Biochemist: The target is a DUF3806 domain-containing protein from an Alphaproteobacteria bacterium: MQALTKDDLARLETARMVVSDLVRAQLGDAAASSIDLAVLQTLLDRKVPAPDETYKLQCMGIVFGDLLCARTRFEWRIVDDEYGRDPTLVYSGKAFQFNVLTAISKRVENGEDIDLVDMADWALERAEAGAGAEVH

The starting minibinder is: QTLEEEIRRLEEYQERRRRHFLAAIAREVEQAQSGGGPPGITAEDRWFAIRVMIRDMLRDTPEFRERIAEIVRRHLAQ

Co-folded model of the target and the binder:
Amino acid sequence: MQALTKDDLARLETARMVVSDLVRAQLGDAAASSIDLAVLQTLLDRKVPAPDETYKLQCMGIVFGDLLCARTRFEWRIVDDEYGRDPTLVYSGKAFQFNVLTAISKRVENGEDIDLVDMADWALERAEAGAGAEVH
Amino acid sequence: QTLEEEIRRLEEYQERRRRHFLAAIAREVEQAQSGGGPPGITAEDRWFAIRVMIRDMLRDTPEFRERIAEIVRRHLAQ
């Protein structure tokens, strides 16, 4: 696992701006300046972004990842494996990886209802339990 | 709830993901031909999102096999 490059960080920042614009359009400037899980959940409940807006849905996943990193031991890292290179959440001191870029998009595209609090709780429980083995 | 029905639901999920991936590519090809696209989002960003999607689909394949194995185990325990 690798640290994010300047280009990786710029891509994350672009995603944050995309989500801020979506929040501002739906809920106004105050919400856009203080995005939390409830704000993201409100957008998803309103079907924003639409299921065919893949990039915007992945931007939602990035901001969801930011919220996890701010409150837990999840950290942004680059995972570069046989399938390719992506920014990913890894849990500090554990082998658990959580692909937030697609966590929201793949469920919305599949017509599933999403509960972000439940998803965050699921990810944290998996990470704390040492799913995928402990790091030595 | 037969073994076959549970496996079929998982396979249908994977098929829906493939259809969304192909539809996303078709939209990008059409947008490139017409010069269109959402304002403020580059074609590069949209193609990056498609590549993220296919990488996730490939990474999910081992997890998909594990879920099938779990369904089989539960069925045999009944």

Every structure and binding outcome here is a computed prediction, not a measurement.

The first mutant is Y13E, Q33A and D60E. Binder Y13 rests on target N110, D60 pairs with target K106, and Q33 has no steady partner. Would adopting it improve our hit?

Structural biologist: No, a predicted setback. None of the new residues holds a contact, so the lost packing and salt bridge may be the cost.

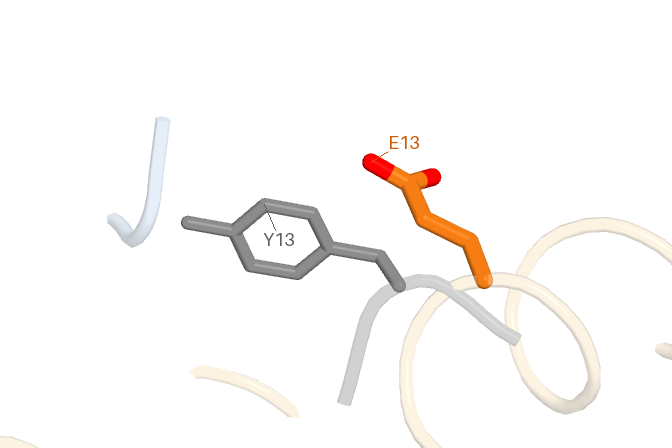
Y13E, with the old binder overlaid on the new pose, old side chain gray and new orange; target residues, otherwise blue, are too distant to appear. Here and below, any dashes link polar atoms that lie close in one sampled model; the description keeps to bonds found in a majority of the models.

Biochemist: Do Q1M, I41A and L58R help it stick? Q1 is free, I41 lies against target Y55 and K56, and L58 against target Y83.

Structural biologist: No, predicted binding is far worse. R58 gains backbone hydrogen bonds, but A41 loses target K56 and the pose shifts. Alanine may be too small there.

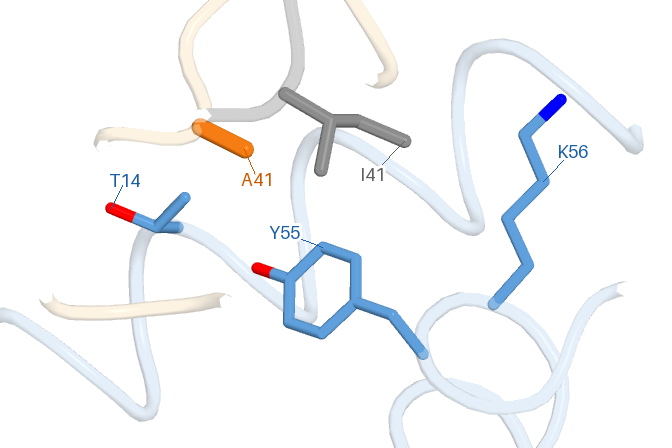
I41A with target T14, Y55 and K56.

Biochemist: Is R27Q, M53Q and R59H the better binder? R27 contacts target D52, M53 meets target T54, and R59 bridges target D81 and D86.

Structural biologist: No, predicted far worse. Q53 gains a hydrogen bond to target E109, but Q27 only grazes its partner and H59 loses both salt bridges, probably being too short and mostly neutral.

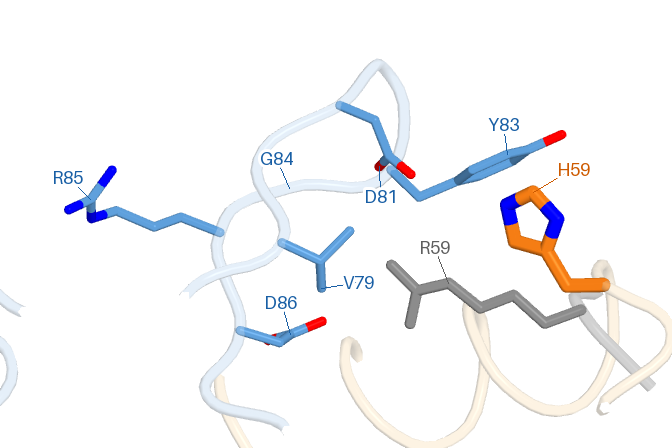
R59H with target D81, Y83 and D86.

Biochemist: Are E44A, M53S and D56G an improvement? E44 brushes target R11, M53 meets target T54, and D56 bonds to target N99, T102 and K106.

Structural biologist: No, predicted on par, so the starting design remains our template. G56 gives up those bonds, while S53 hydrogen-bonds to target Q58, perhaps compensating.

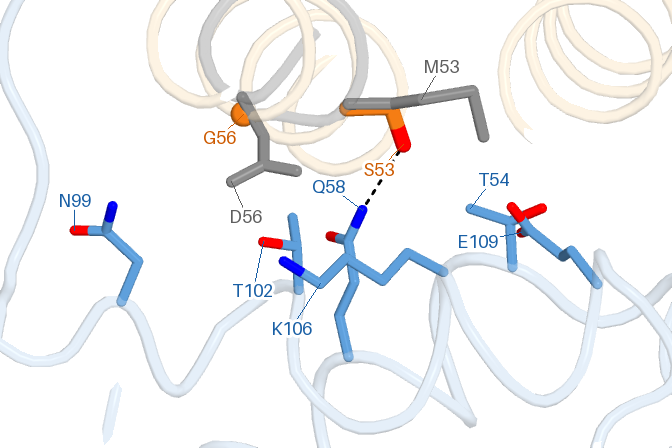
D56G and M53S with target T54, Q58, T102 and K106.

Biochemist: How do E44K, F48E and P62L stack up? F48 leans on target R11, which E44 skims, and P62 grazes target Y83.

Structural biologist: Far behind in the prediction, with no reliable pose from which to read a cause.

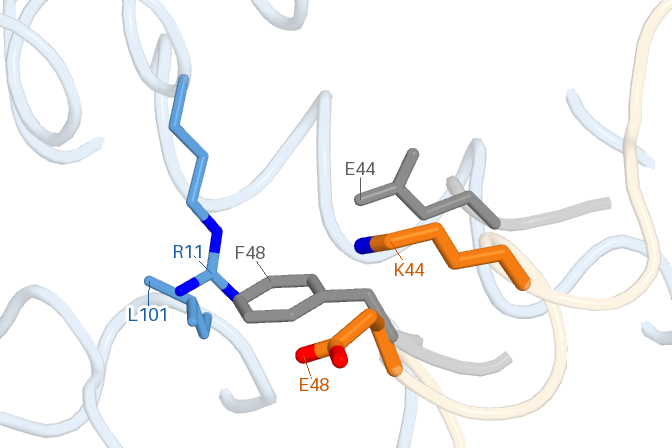
F48E and E44K with target R11 and L101.

Biochemist: Which way would R27P, F48L and D60N move binding? The old residues contact target D52, R11 and K106, respectively.

Structural biologist: Sharply downward, as modelled. L48 keeps its partner, but P27 and N60 lose theirs, and binder D45 loses its salt bridge to target R11. Proline may also distort the first helix.

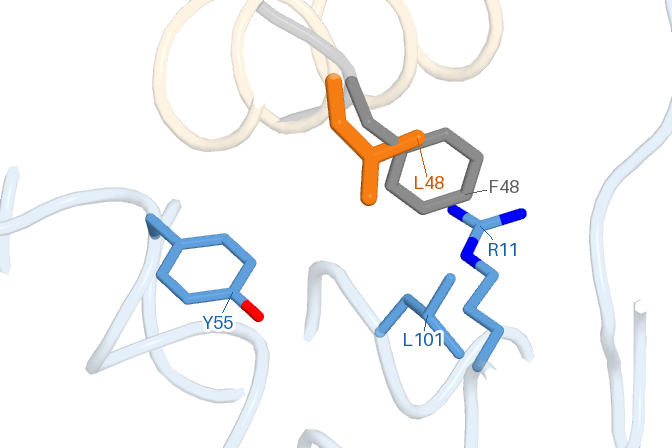
F48L with target R11, Y55 and L101.

Biochemist: Would adopting F48E, A49L and R55K improve our hit? F48 meets target R11, A49 nestles against target T54 and Y55, and R55 pairs with target D86.

Structural biologist: No, a large predicted setback. K55 still forms salt bridges, but E48 sits near the like-charged target D86 and the pose shifts. Repulsion, or crowding by L49, could be responsible.

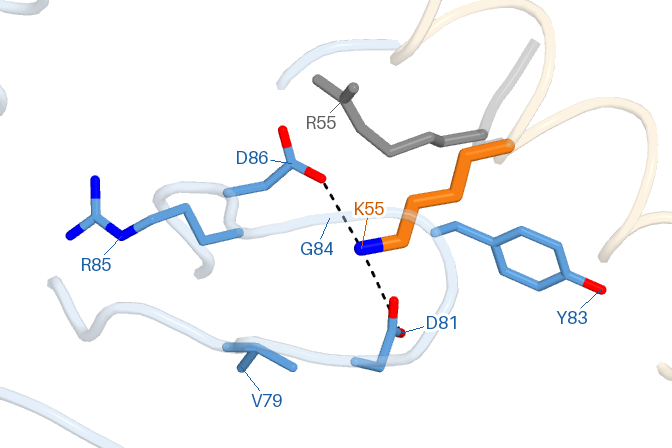
R55K with target D81, Y83 and D86.

Biochemist: Do H20F, I41P and A49D make it stick better? H20 hydrogen-bonds to the backbone of target E109, while I41 and A49 both touch target Y55.

Structural biologist: No, predicted binding is much worse. No dependable pose emerges, so contacts cannot explain it, though burying a charge at binder position 49 could be costly.

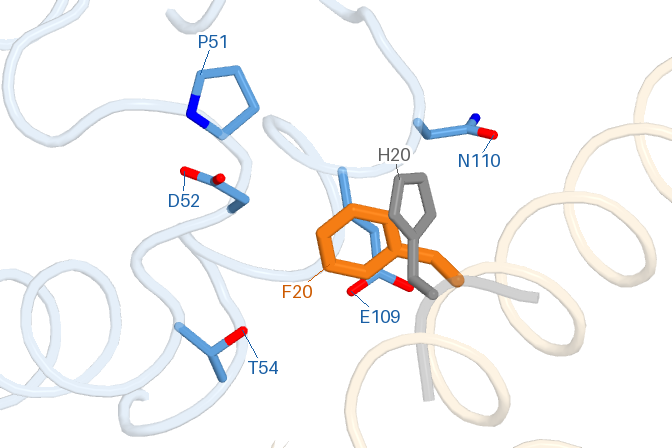
H20F with target D52, T54, E109 and N110.

Biochemist: Is H20N, F21R and R46Y the better binder? H20 contacts target E109; F21 and R46 lack steady partners.

Structural biologist: Yes, predicted better, and it becomes the template. N20 keeps histidine's contacts and adds a hydrogen bond to target N110, R21 forms a salt bridge with target E109, and Y46 stays free. Better polar matching at this acidic site plausibly helps, though no edit is isolated.

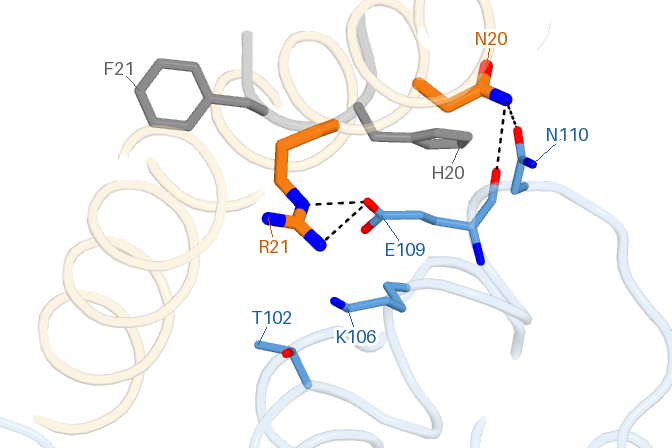
H20N and F21R with target K106, E109 and N110.

Biochemist: Do Y13A, R17M and L58K improve on that template? Y13 now hydrogen-bonds to target E112, R17 contacts target N110 and H136, and L58 touches target Y83.

Structural biologist: No, a predicted step backward. K58 keeps its contact, but A13 has none, M17 makes only glancing ones, and binder N20 lets go of target E109. The first helix's grip may loosen.

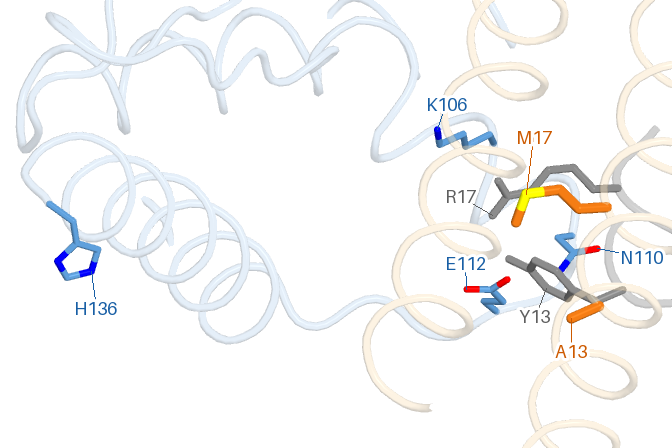
R17M and Y13A with target N110, E112 and H136.

Biochemist: How do A24I, R55F and R59L compare? A24 skims target T54 and E109; both arginines lie on target Y83 and pair with target D86.

Structural biologist: Predicted far behind, without a trustworthy pose. Hydrophobic side chains cannot replace salt bridges, which may leave the target's acidic patch unpaired.

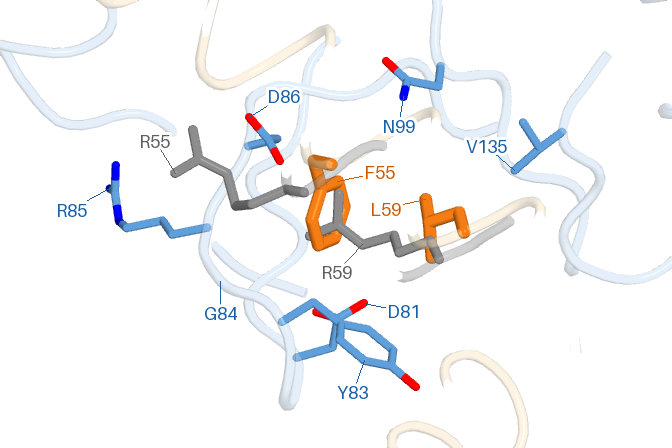
R59L and R55F overlaid on the earlier design's pose, with target D81, Y83 and D86.

Biochemist: Where would Y13A, V52T and P62A move binding? Y13 bonds to target E112, V52 sits against target Q58 and L101, and P62 grazes target Y83.

Structural biologist: Upward in the prediction, making this the template. A13 loses its contact, T52 keeps both neighbours, and A62 settles onto target Y83. Threonine may suit that partly polar site, or removing proline may relax the second helix.

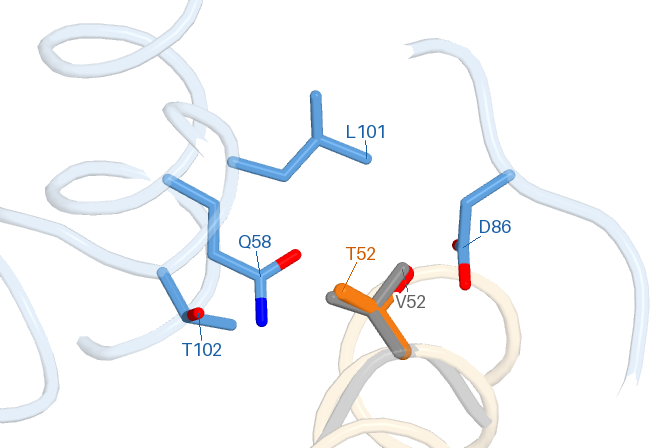
V52T with target Q58, L101 and T102.

Biochemist: Would switching to I7L, I41V and D45E improve our hit? I7 is free, I41 spans target Y55 and K56, and D45 contacts target R11 and Y55.

Structural biologist: No, a predicted setback. V41 loses target K56, and E45 keeps the salt bridge but leaves target Y55. Side-chain length seems to matter here.

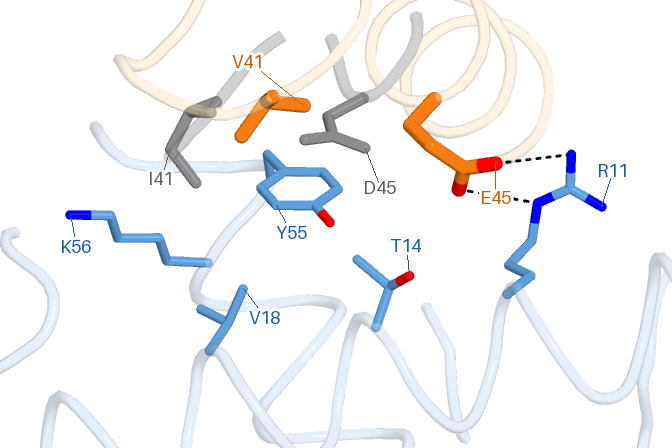
D45E and I41V with target R11, Y55 and K56.

Biochemist: Do R17H, D45E and F48L tighten binding? R17 touches target N110, D45 pairs with target R11, and F48 now covers target R11, Y55 and L101.

Structural biologist: No, predicted binding worsens. H17 keeps its contact, but E45 forms no salt bridge and L48 reaches only target R11, suggesting a poorer fit to this patch.

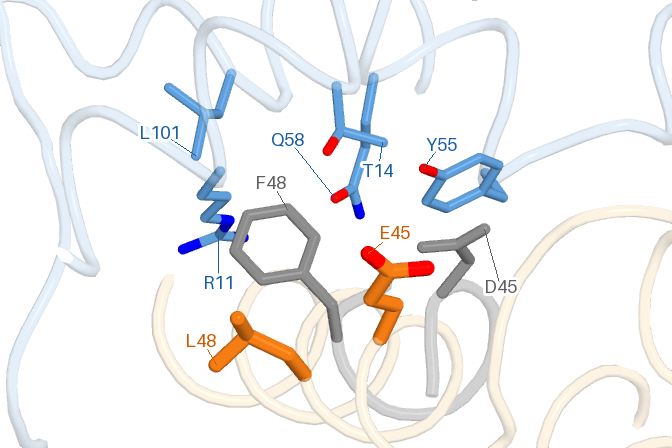
F48L and D45E with target R11, Y55 and L101.

Biochemist: Is N20F, P38I and D45L the better binder? N20 contacts target E109 and N110, P38 brushes target K56, and D45 pairs with target R11.

Structural biologist: No, predicted far worse. F20 rests on target N110, and I38 and L45 on target Y55, but that packing apparently cannot replace the lost hydrogen bond and salt bridge.

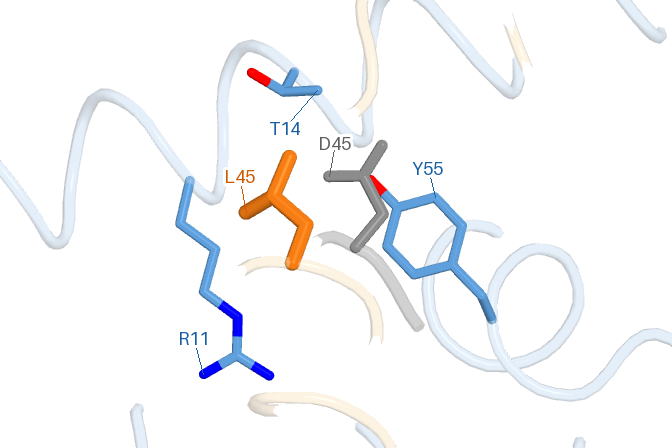
D45L with target R11, T14 and Y55.

Biochemist: Are N20D, E28F and R59K an improvement? N20 meets target E109 and N110, E28 contacts target T54 and Y55, and R59 bridges target D81 and D86.

Structural biologist: No, a big predicted step backward. F28 keeps its neighbours, but K59 loses both salt bridges, and binder R21 loses its own. D20 may be repelled by target E109, and lysine lacks arginine's forked tip for engaging neighbouring acids.

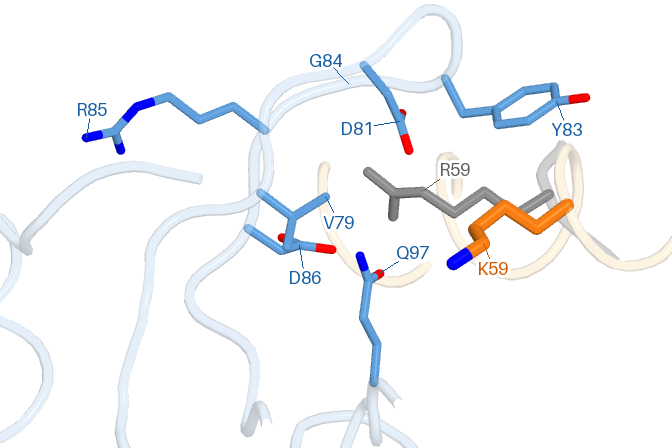
R59K with target D81, Y83 and D86.

Biochemist: How do N20H, I41Y and D60Q stack up? N20 contacts target E109 and N110, I41 lies on target Y55 and K56, and D60 now has no steady partner.

Structural biologist: Predicted far behind. H20 and Y41 keep those partners, Y41 adds target V18, and Q60 stays free. Binder E28 loses a hydrogen bond to the target backbone, but the contacts hardly explain so large a drop.

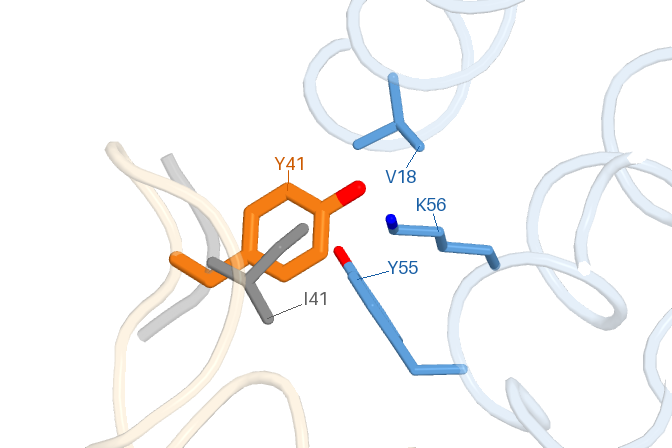
I41Y with target V18, Y55 and K56.

Biochemist: Which design is best overall?

Structural biologist: The template carrying Y13A, H20N, F21R, R46Y, V52T and P62A, with a confidently modelled interface and far better predicted binding than the start: QTLEEEIRRLEEAQERRRRNRLAAIAREVEQAQSGGGPPGITAEDYWFAIRTMIRDMLRDTAEFRERIAEIVRRHLAQ

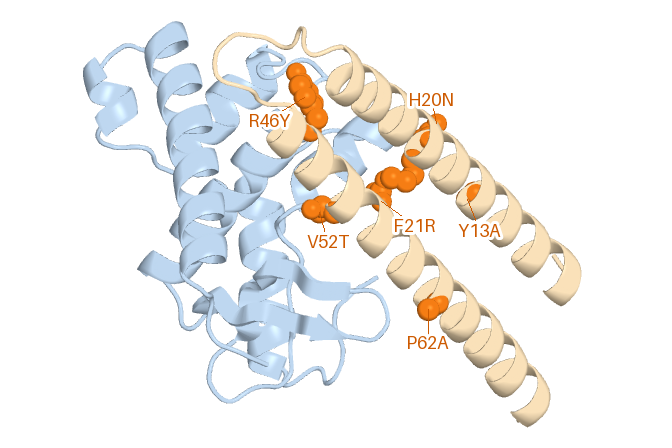
The final complex, target pale blue and binder pale orange, with side chains that differ from the start as orange spheres.

Biochemist: What does this target want from a binder?

Structural biologist: The edits come in groups, so individual preferences are inferences. The predictions favor arginines at binder positions 55 and 59 against the target's D81, Y83 and D86 patch. Around target R11, Y55 and L101, they favor the binder's medium-sized hydrophobic I41, short acidic D45, aromatic F48 and small A49. Near target E109 and N110, they favor a neutral polar residue at binder position 20 and a positive one at 21. Binder T52 and A62 fit well, while binder Y13 and D56 appear replaceable.

They disfavor replacing those arginines, even with lysine, resizing binder residues 41 or 45, placing acids at 20, 48 or 49, and putting phenylalanine at 20 or proline at 27.